# Mutations in a minibinder against a 15-hydroxyprostaglandin dehydrogenase

The surface covered by the binder comprised the face of a helix, a neighbouring β-strand and a hydrophobic patch beyond it, flanked by loops. It belonged to the NAD(+)-dependent 15-hydroxyprostaglandin dehydrogenase of Aplysia californica. All structures and effects on binding described here came from computation, and none was measured.

Target sequence: MINNAAIMNEARWELMIDINVKSLIWGTEMAASHMRKDKGGRGGRIINIISALGLTTNFPSPIYSATKHAVRAYTSSLAQEPTLPQQGIEYALIAPDIVDTPLIRALDNSRMHHHDQLKDFIRDKQMEPHIVAEGLLQLLHLDNINGAVLSVEKERKTFRHVENVDDGPTFDPSKSAAGYV

Starting binder, 67 residues: SERLRRAARELQEASRRGASREEIERLFDKFMREQRRDGSDGPPVIVQQADEEKGHLIIPPFLLPRR

The predicted pose of the binder on its target:
């Protein structure tokens, strides 16, 4: 028996952080250290798979979304490194929406808040895994993918601009925040 | 090549079963040596998917078809 039903498991949030963030950072750093041209490697591409919940948020999966946002921020930060041409490494992200996997089929209210109320939405929105693989292969056939964030949905694939935030009102400590959120 | 494919599968399998970081790095080193020796289709491509069920997924770089 493999105890592996905890990929989206809000009840096991420390494990999600250890796997989704810490292990991914370790794997990225280890791979880069062997791949860097300025350290005897051949360069190459490191693609981190996150989630649509690394680009936006939802209320059922706050910690899962936090871990995916962390990986996106980490990967996008690496992609801004000025010495990347000498390293010969490109960093990119793929952000799949809901994919029909054992993970999704094993969800319940303990793993995802409000699952009972959302299960039909999840079933209707999910895509087959091959759509993600197709997006990965299509991305890898392109030149100059460093910094790319490819969103993969059932019906479309979209490059995303993830840091465009419009200004809100100037802070006024004499007023309630209720109208600003 | 067969040696490169075997090295890639070994690495992916070790990652999937949650092998130690030392073992994963050793297998990554082996994969990098086979990639270099193969002399084939350009630099390596590493795809990571971090989840508890599958651990690190490292997809073999020879999945990229040449045209």
């Amino acid at each position: 028996m493999i105890n592996n039903a905890a990929i989206m498991n809000e009840a096991r949030w420390e494990l999600m952080i250890d796997i989704n963030v810490k292990s991914l950072i370790w794997g990225t750093e280890m791979a880069a250290s062997h791949m860097r041209k300025d350290k005897g490697g051949r360069g190459g591409r490191i693609i981190n798979i996150i989630s649509a919940l690394g680009l936006t948020t939802n209320f059922p999966s706050p910690i899962y979304s936090a871990t995916k946002h962390a990986v996106r921020a980490y990967t996008s930060s690496l992609a801004q490194e000025p010495t990347l041409p000498q390293q010969g490494i490109e960093y990119a992200l793929i952000a799949p929406d809901i994919v029909d996997t054992p993970l999704i089929r094993a969800l319940d209210n303990s793993r995802m808040h409000h699952h009972d109320q959302l299960k039909d939405f999840i079933r209707d929105k999910q895509m087959e895994p091959h759509i993600v693989a197709e997006g990965l292969l299509q991305l890898l056939h392109l030149d100059n993918i460093n910094g790319a964030v490819l969103s993969v949905e059932k019906e479309r694939k979209t490059f995303r601009h993830v840091e465009n935030v419009d200004d809100g009102p100037t802070f006024d400590p004499s007023k309630s925040a209720a109208g600003y959120v | 090549s067969e040696r490169l494919r075997r090295a890639a599968r070994e690495l992916q399998e070790a990652s999937r079963r949650g092998a130690s970081r030392e073992e994963i790095e050793r297998l990554f080193d082996k994969f990098m040596r086979e990639q270099r020796r193969d002399g084939s289709d350009g630099p390596p491509v590493i795809v990571q998917q971090a989840d508890e069920e599958k651990g690190h997924l490292i997809i073999p770089p020879f999945l990229l078809p040449r045209r």

The binder laid its second helix across target Trp26, Met30, His34 and Met35, and paired its first strand with target Arg45, Ile47 and Ile49. Each mutant was made from, and compared with, the best design so far, called the parent. Mutations always refer to the binder.

## 1. Position 35

This mutant had valine in place of Gln35, a helix residue that formed a backbone hydrogen bond with target Arg42. It was far less likely to bind, by the model, and no reliable pose emerged. β-branched valine favours helices less than glutamine does, and may have disturbed this segment.

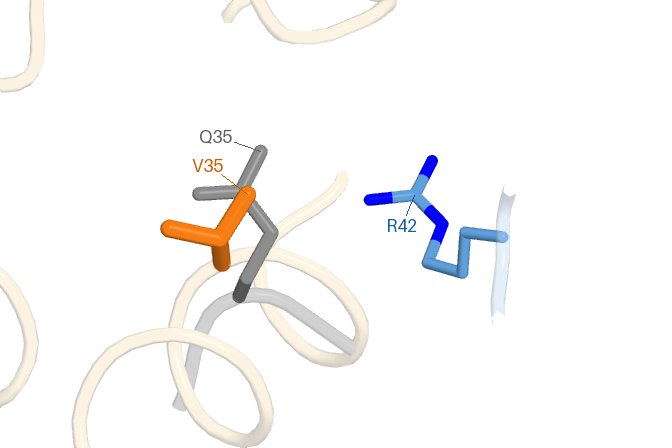
Valine in place of Gln35, overlaid on the parent's pose near Arg42, with the old side chain gray, the new one orange and target residues blue. Here and below, any dashes link polar atoms that lie close in one sampled model; the text follows the consensus of the predictions, so the two can differ.

## 2. Positions 42, 44 and 52

Glutamate was put in place of Gly42, and phenylalanine in place of both Pro44 and Glu52. On the target, Gly42 had hydrogen-bonded to Arg42, Pro44 had met Met35 and Arg45, and Glu52 had rested against Ile7, Leu15 and Ile19.

The predicted loss was large. The pose shifted, and although Phe44 kept the proline's contacts and binder Asp41 gained a salt bridge to target Arg42, neither Glu42 nor Phe52 engaged the target steadily. The two disengaged loop positions were plausible causes, but neither was isolated.

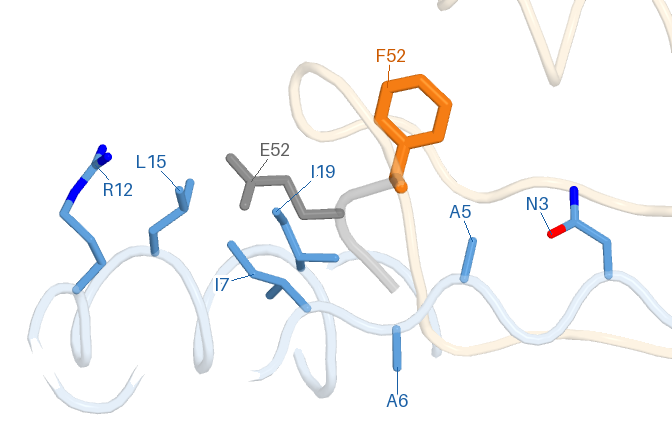
Phenylalanine in place of Glu52, with target Ile7, Leu15 and Ile19.

## 3. Position 48

Leucine was introduced in place of Gln48, a strand residue that touched target Leu24 and Gly27 and hydrogen-bonded to Leu24, Thr28 and Asn48. Predicted binding was essentially unchanged, and the parent was retained. Leucine sat against target Gly27 and Thr28 and preserved the strand pairing, so nonpolar contact apparently compensated for the amide's hydrogen bonds.

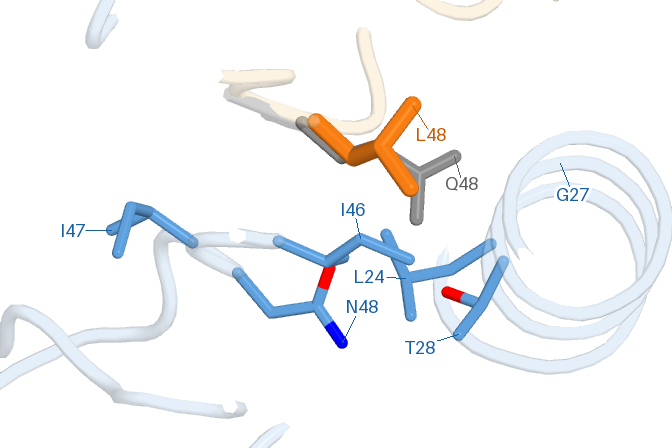
Leucine in place of Gln48, among target Leu24, Gly27, Thr28 and Asn48.

## 4. Positions 28, 50 and 52

The mutations were tyrosine in place of Phe28, aspartate in place of Ala50 and methionine in place of Glu52. Phe28 had lain among target Met30, Ala31, His34 and Met35, Ala50 against Ile19 and Asn20, and Glu52 near Ile7.

Together they were predicted to weaken binding greatly, leaving no dependable pose. Burying a hydroxyl at 28 or a charge at 50 could have been costly.

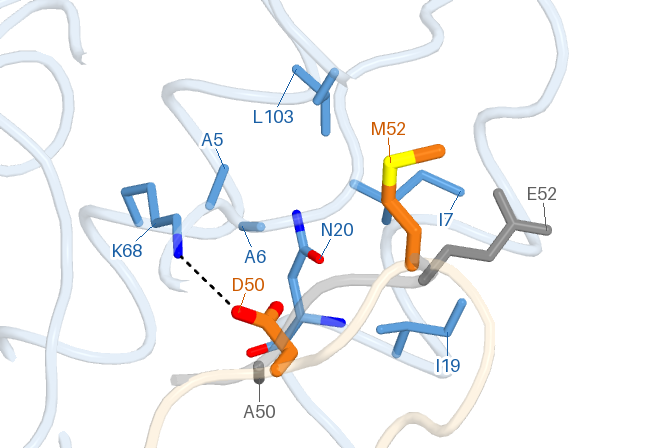
Methionine in place of Glu52 and aspartate in place of Ala50, near target Ile7, Ile19 and Asn20.

## 5. Positions 21, 35 and 50

This mutant combined methionine in place of Arg21, glutamate in place of Gln35 and serine in place of Ala50. The original residues had contacted target Trp26, Arg42 and the Ile19–Asn20 pair, respectively. The predicted effect was strongly negative, and the binder could not be placed with confidence. Positions 35 and 50 had both featured in earlier losses, but blame could not be apportioned.

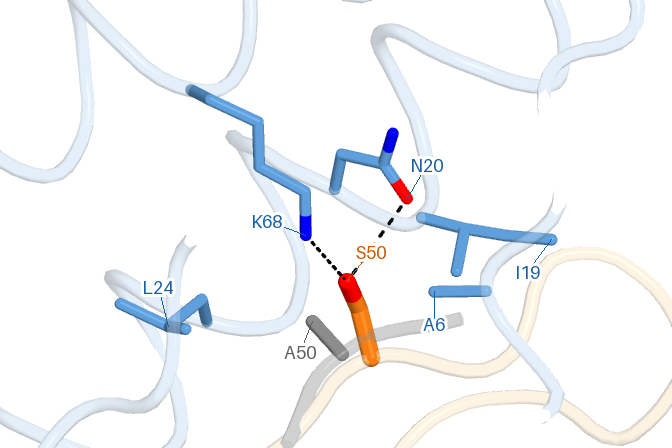
Serine in place of Ala50, beside target Ile19 and Asn20.

## 6. Positions 46, 53 and 65

Tyrosine stood in place of both Ile46 and Glu53, and threonine in place of Pro65. Ile46 had touched target Met35 while pairing with Arg45 and Ile47. Glu53 had only grazed target Leu103, and Pro65 had no stable contact.

The modelled interaction became much weaker, with no credible pose. A bulky ring in the paired strand was the likeliest, though unproven, cause.

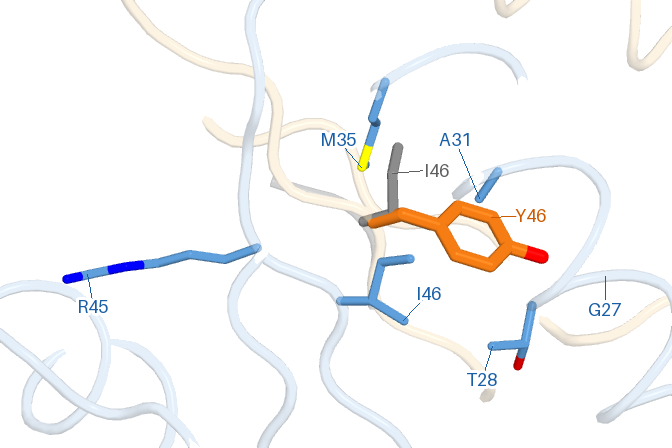
Tyrosine in place of Ile46, near target Ala31, Met35 and Arg45.

## 7. Position 25

The single mutation was glutamine in place of Glu25, which lay against target Met30 and His34 from the binder's second helix. It was predicted to weaken binding. Glutamine reached Met30 but no longer His34, and binder Phe28 lost target Met35, although binder Arg36 and Leu64 gained contacts. Since the two side chains are similar in size, the negative charge may have mattered.

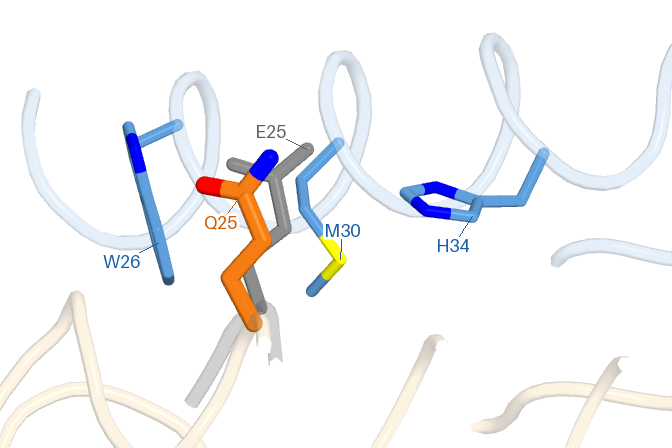
Glutamine in place of Glu25, with target Trp26, Met30 and His34.

## 8. Position 25

Serine was then tried in place of Glu25, the same neighbour of target Met30 and His34. The result was a predicted loss. Serine merely brushed target Trp26, Met30 and His34. Taken with glutamine, this suggested that the site favoured both the reach and the charge of glutamate.

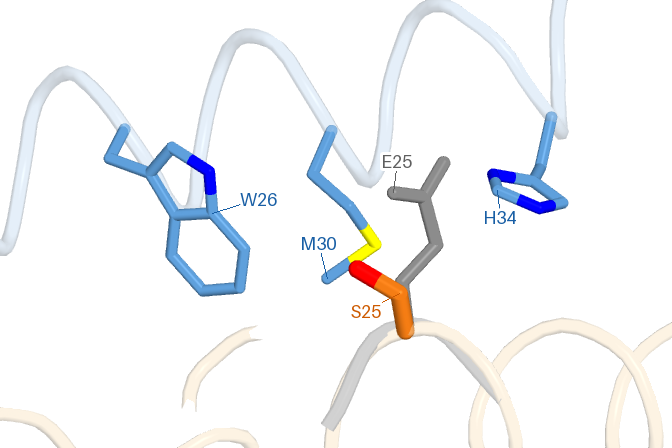
Serine in place of Glu25, with target Trp26, Met30 and His34.

## 9. Positions 51, 53 and 63

This mutant carried leucine in place of Asp51, lysine in place of Glu53 and isoleucine in place of Leu63. The old residues had been marginal, skimming target Ile7 and Ile19, Leu103, and Leu137, respectively. Binding became far less likely, by the model, and the pose was uncertain. Such faint contacts did not explain the loss.

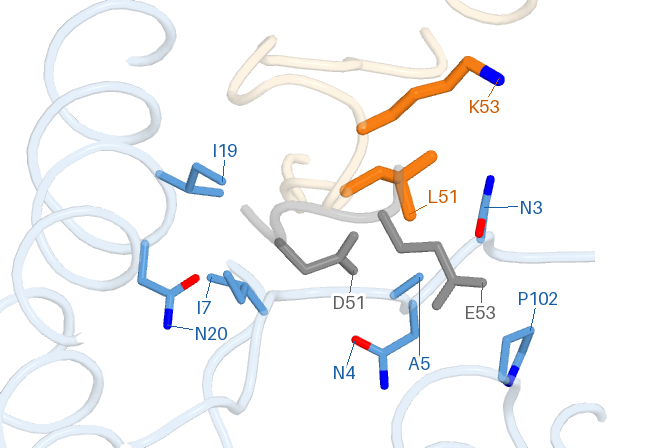
Leucine in place of Asp51 and lysine in place of Glu53, near target Ile7, Ile19 and Pro102.

## 10. Positions 12, 48 and 60

Glutamate was put in place of both Gln12 and Pro60, with leucine in place of Gln48. Only Gln48 had steadily contacted the target, around Leu24, Gly27, Thr28 and Asn48.

The predicted gain was large, and this mutant became the parent. Leu48 again met target Gly27 and Thr28, and neither new glutamate made a lasting contact. Elsewhere, binder Arg36 reached target Arg42, and binder Glu52 hydrogen-bonded to target Tyr64. Because Leu48 alone had been neutral, the gain seemed to require one or both glutamates, perhaps acting through overall charge or the conformation of the second strand.

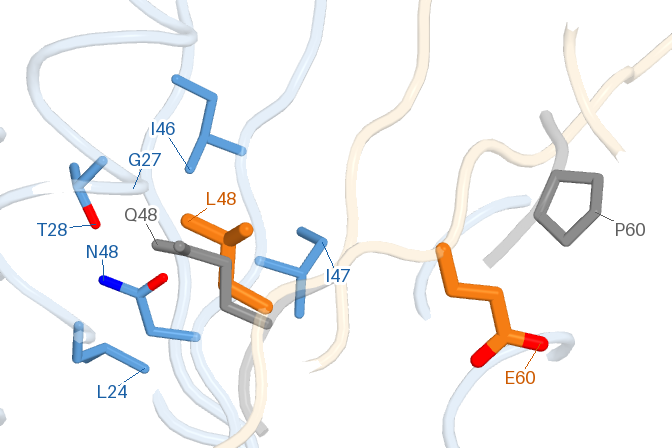
Leucine in place of Gln48 and glutamate in place of Pro60, with target Gly27, Thr28 and Asn48.

## 11. Position 62

Tyrosine was introduced in place of Phe62, a loop residue covering target Leu136, Leu137 and Leu140. The predicted effect was negligible, and the mutation was not kept. Of these leucines tyrosine retained only Leu136, which suggested that full coverage of the patch was dispensable.

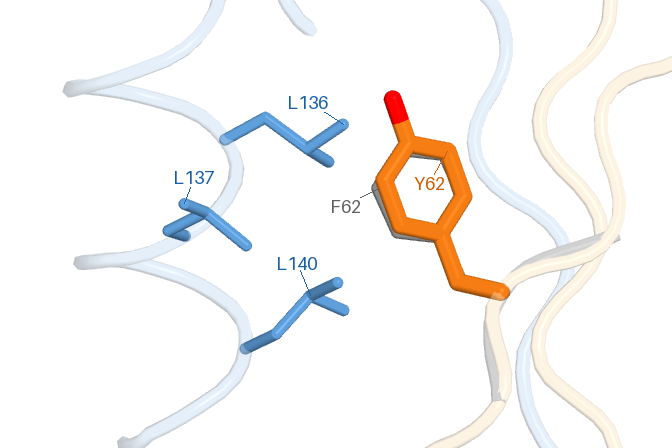
Tyrosine in place of Phe62, beside target Leu136, Leu137 and Leu140.

## 12. Position 46

This mutant had methionine in place of Ile46, the strand residue that touched target Met35 and paired with Arg45 and Ile47. The modelled interaction weakened sharply, and no trustworthy pose remained. Hydrophobicity alone thus appeared insufficient. Isoleucine's compact β-branched shape, which tyrosine also lacked, probably supported the strand and fitted the site.

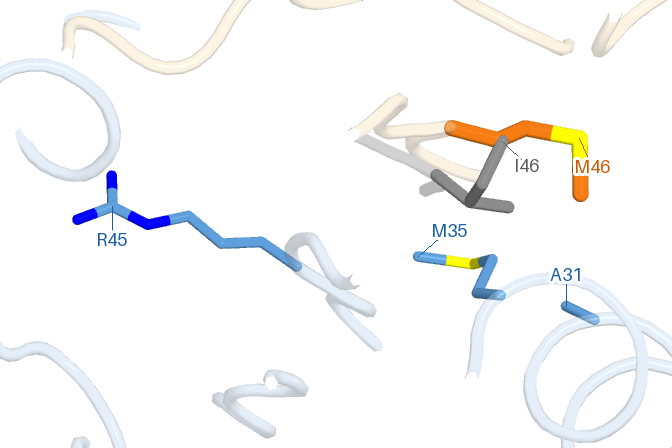
Methionine in place of Ile46, overlaid on the parent's pose near target Ala31, Met35 and Arg45.

## 13. Positions 25, 49 and 57

The mutations were asparagine in place of Glu25, phenylalanine in place of Gln49 and valine in place of Leu57. On the target, Glu25 had contacted Met30, Gln49 had met Ile49, and Leu57 had spanned Ser23, Leu24 and Trp26.

A large predicted loss followed, without a well-defined pose. Removing Glu25 had already been unfavourable, and a shorter residue at 57 or a bulkier one at 49 may have added to the cost.

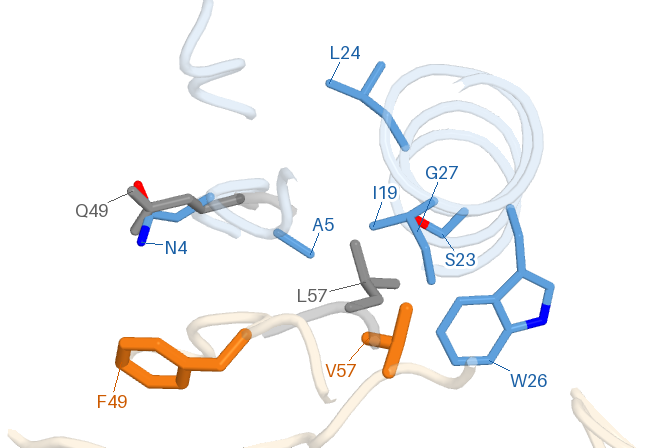
Valine in place of Leu57 and phenylalanine in place of Gln49, near target Ser23, Leu24 and Trp26.

## 14. Positions 42, 48 and 52

Here asparagine stood in place of Gly42, valine in place of Leu48 and lysine in place of Glu52. Gly42 had grazed target Arg42, and Leu48 had met Gly27 and Thr28. In this parent Glu52 touched target Ile7 and Leu103, hydrogen-bonded to Tyr64 and formed a salt bridge with Lys68.

The predicted effect was negative. Asn42 stayed peripheral, and Val48 kept the strand pairing but moved its contact to target Leu24. Lys52 lost both Tyr64 and Lys68 of the target, so charge reversal plausibly contributed.

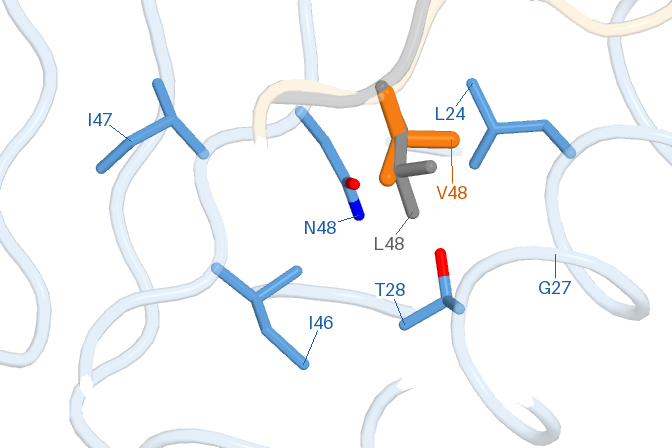
Valine in place of Leu48, among target Leu24, Gly27 and Thr28.

## 15. Positions 28, 52 and 53

Leucine was put in place of Phe28, and arginine in place of both Glu52 and Glu53. Phe28 had contacted the target helix between Met30 and Met35, Glu52 had engaged Tyr64 and Lys68, and Glu53 had rested on Pro102.

This mutant was much less likely to bind, by the model. Leu28 no longer reached target Ala31 or Met35, binder Ile46 also lost Met35, and both arginines made only glancing contact. Thinner packing and positive charge near target Lys68 could each have contributed.

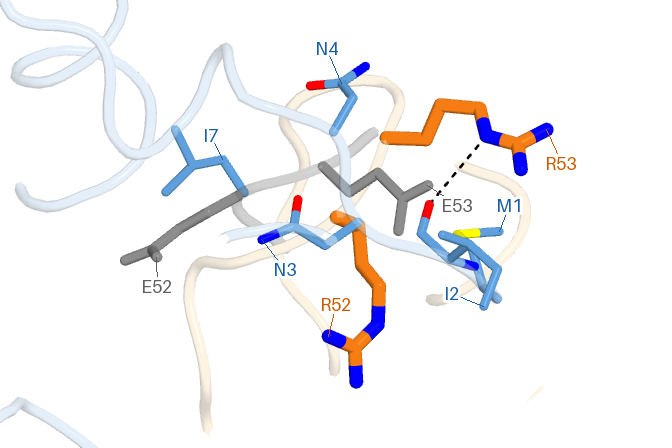
Arginine in place of Glu52 and Glu53, with the parent overlaid on the new pose near target Asn4 and Ile7.

## 16. Positions 41, 47 and 51

This mutant combined glutamate in place of Asp41, phenylalanine in place of Val47 and tyrosine in place of Asp51. Asp41 had formed a backbone hydrogen bond with target Arg42, Val47 had nestled among Ile47, Ile49 and Leu136, and Asp51 had skimmed Ile7 and Ile19.

The combination was predicted to weaken binding severely and yielded no convincing pose. Phenylalanine may have overfilled the valine's site.

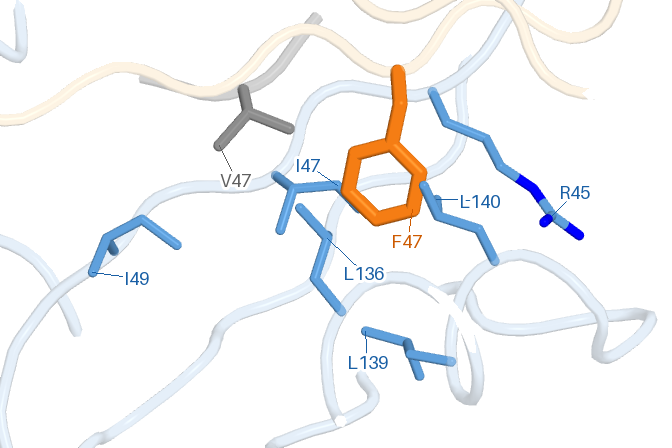
Phenylalanine in place of Val47, overlaid on the parent's pose near target Ile47, Ile49 and Leu136.

## 17. Positions 24, 36 and 44

The mutations were phenylalanine in place of Ile24, glutamine in place of Arg36 and serine in place of Pro44. The old residues had contacted target Trp26, Arg42, and Met35 with Arg45, respectively.

The modelled interaction became far weaker. Phe24 still met target Trp26, but Gln36 only brushed its surroundings and Ser44 disengaged, while binder Asp41, Val45 and Leu48 each lost contact. The entrance to the paired strand seemed to have loosened.

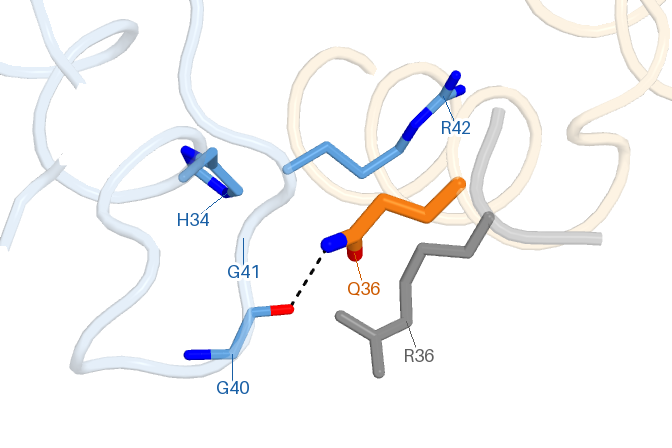
Glutamine in place of Arg36, near target His34 and Arg42.

## 18. Position 44

Valine was introduced in place of Pro44, the loop residue just before the first strand, which touched target Met35 and paired with Arg45. The mutation was predicted to strengthen binding and was kept.

Valine preserved both interactions. Binder Asp41 exchanged its backbone hydrogen bond with target Arg42 for a salt bridge, and binder Arg66 no longer lay near that like charge. A strand-favouring residue may have let the loop settle better. Phe44 had been accompanied by the same salt bridge in mutant 2, so that bond alone did not guarantee a gain.

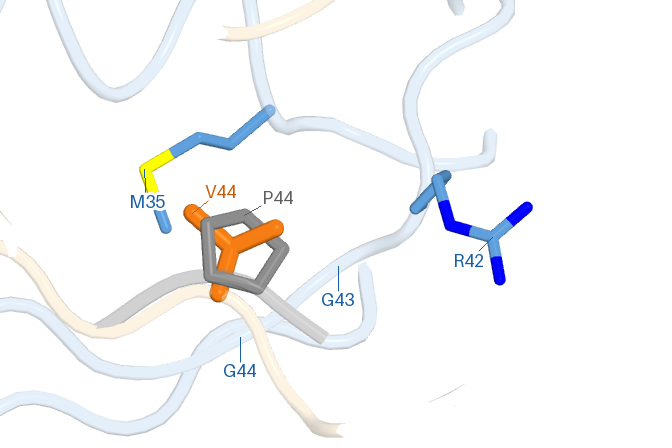
Valine in place of Pro44, near target Met35 and Arg42.

## The resulting design and the target's preferences

The best design was mutant 18, which differed from the start at Glu12, Val44, Leu48 and Glu60. Its predicted binding was far stronger, and its interface was modelled with confidence.

Final sequence: SERLRRAARELEEASRRGASREEIERLFDKFMREQRRDGSDGPVVIVLQADEEKGHLIIEPFLLPRR

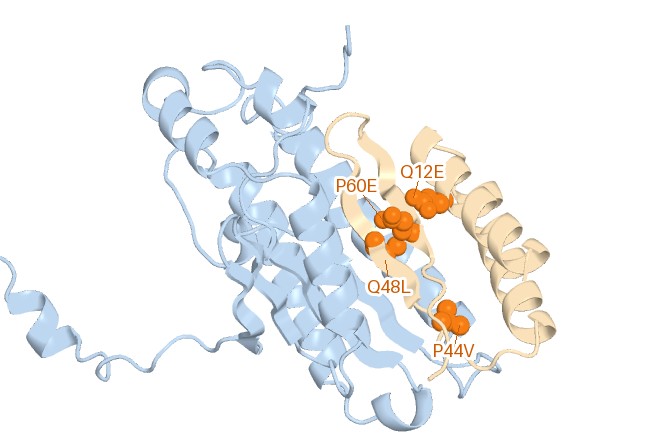
The final complex, with the target pale blue, the binder pale orange and side chains that differ from the start as orange spheres.

The predictions favoured a binder strand paired with target Arg45, Ile47 and Ile49, carrying compact β-branched residues at 44, 46 and 47 and either leucine or glutamine at 48. On the binder's helix they favoured glutamate at 25 and phenylalanine at 28, facing target Met30, His34 and Met35, together with glutamine at 35. Acidic binder residues suited the flanks, with Asp41 beside target Arg42 and Glu52 beside Tyr64 and Lys68. Glu12 and Glu60 were favoured as a pair alongside Leu48, despite making no steady contact, and position 62 accepted either phenylalanine or tyrosine.

The clearest things to avoid, by the model, were methionine at 46, valine at 35, and glutamine or serine at 25. Aromatic rings in the paired strand, polar residues at 44 or 50, replacement of Phe28 and positive charge at 52 or 53 were also disfavoured, though only on the evidence of mutants with several changes.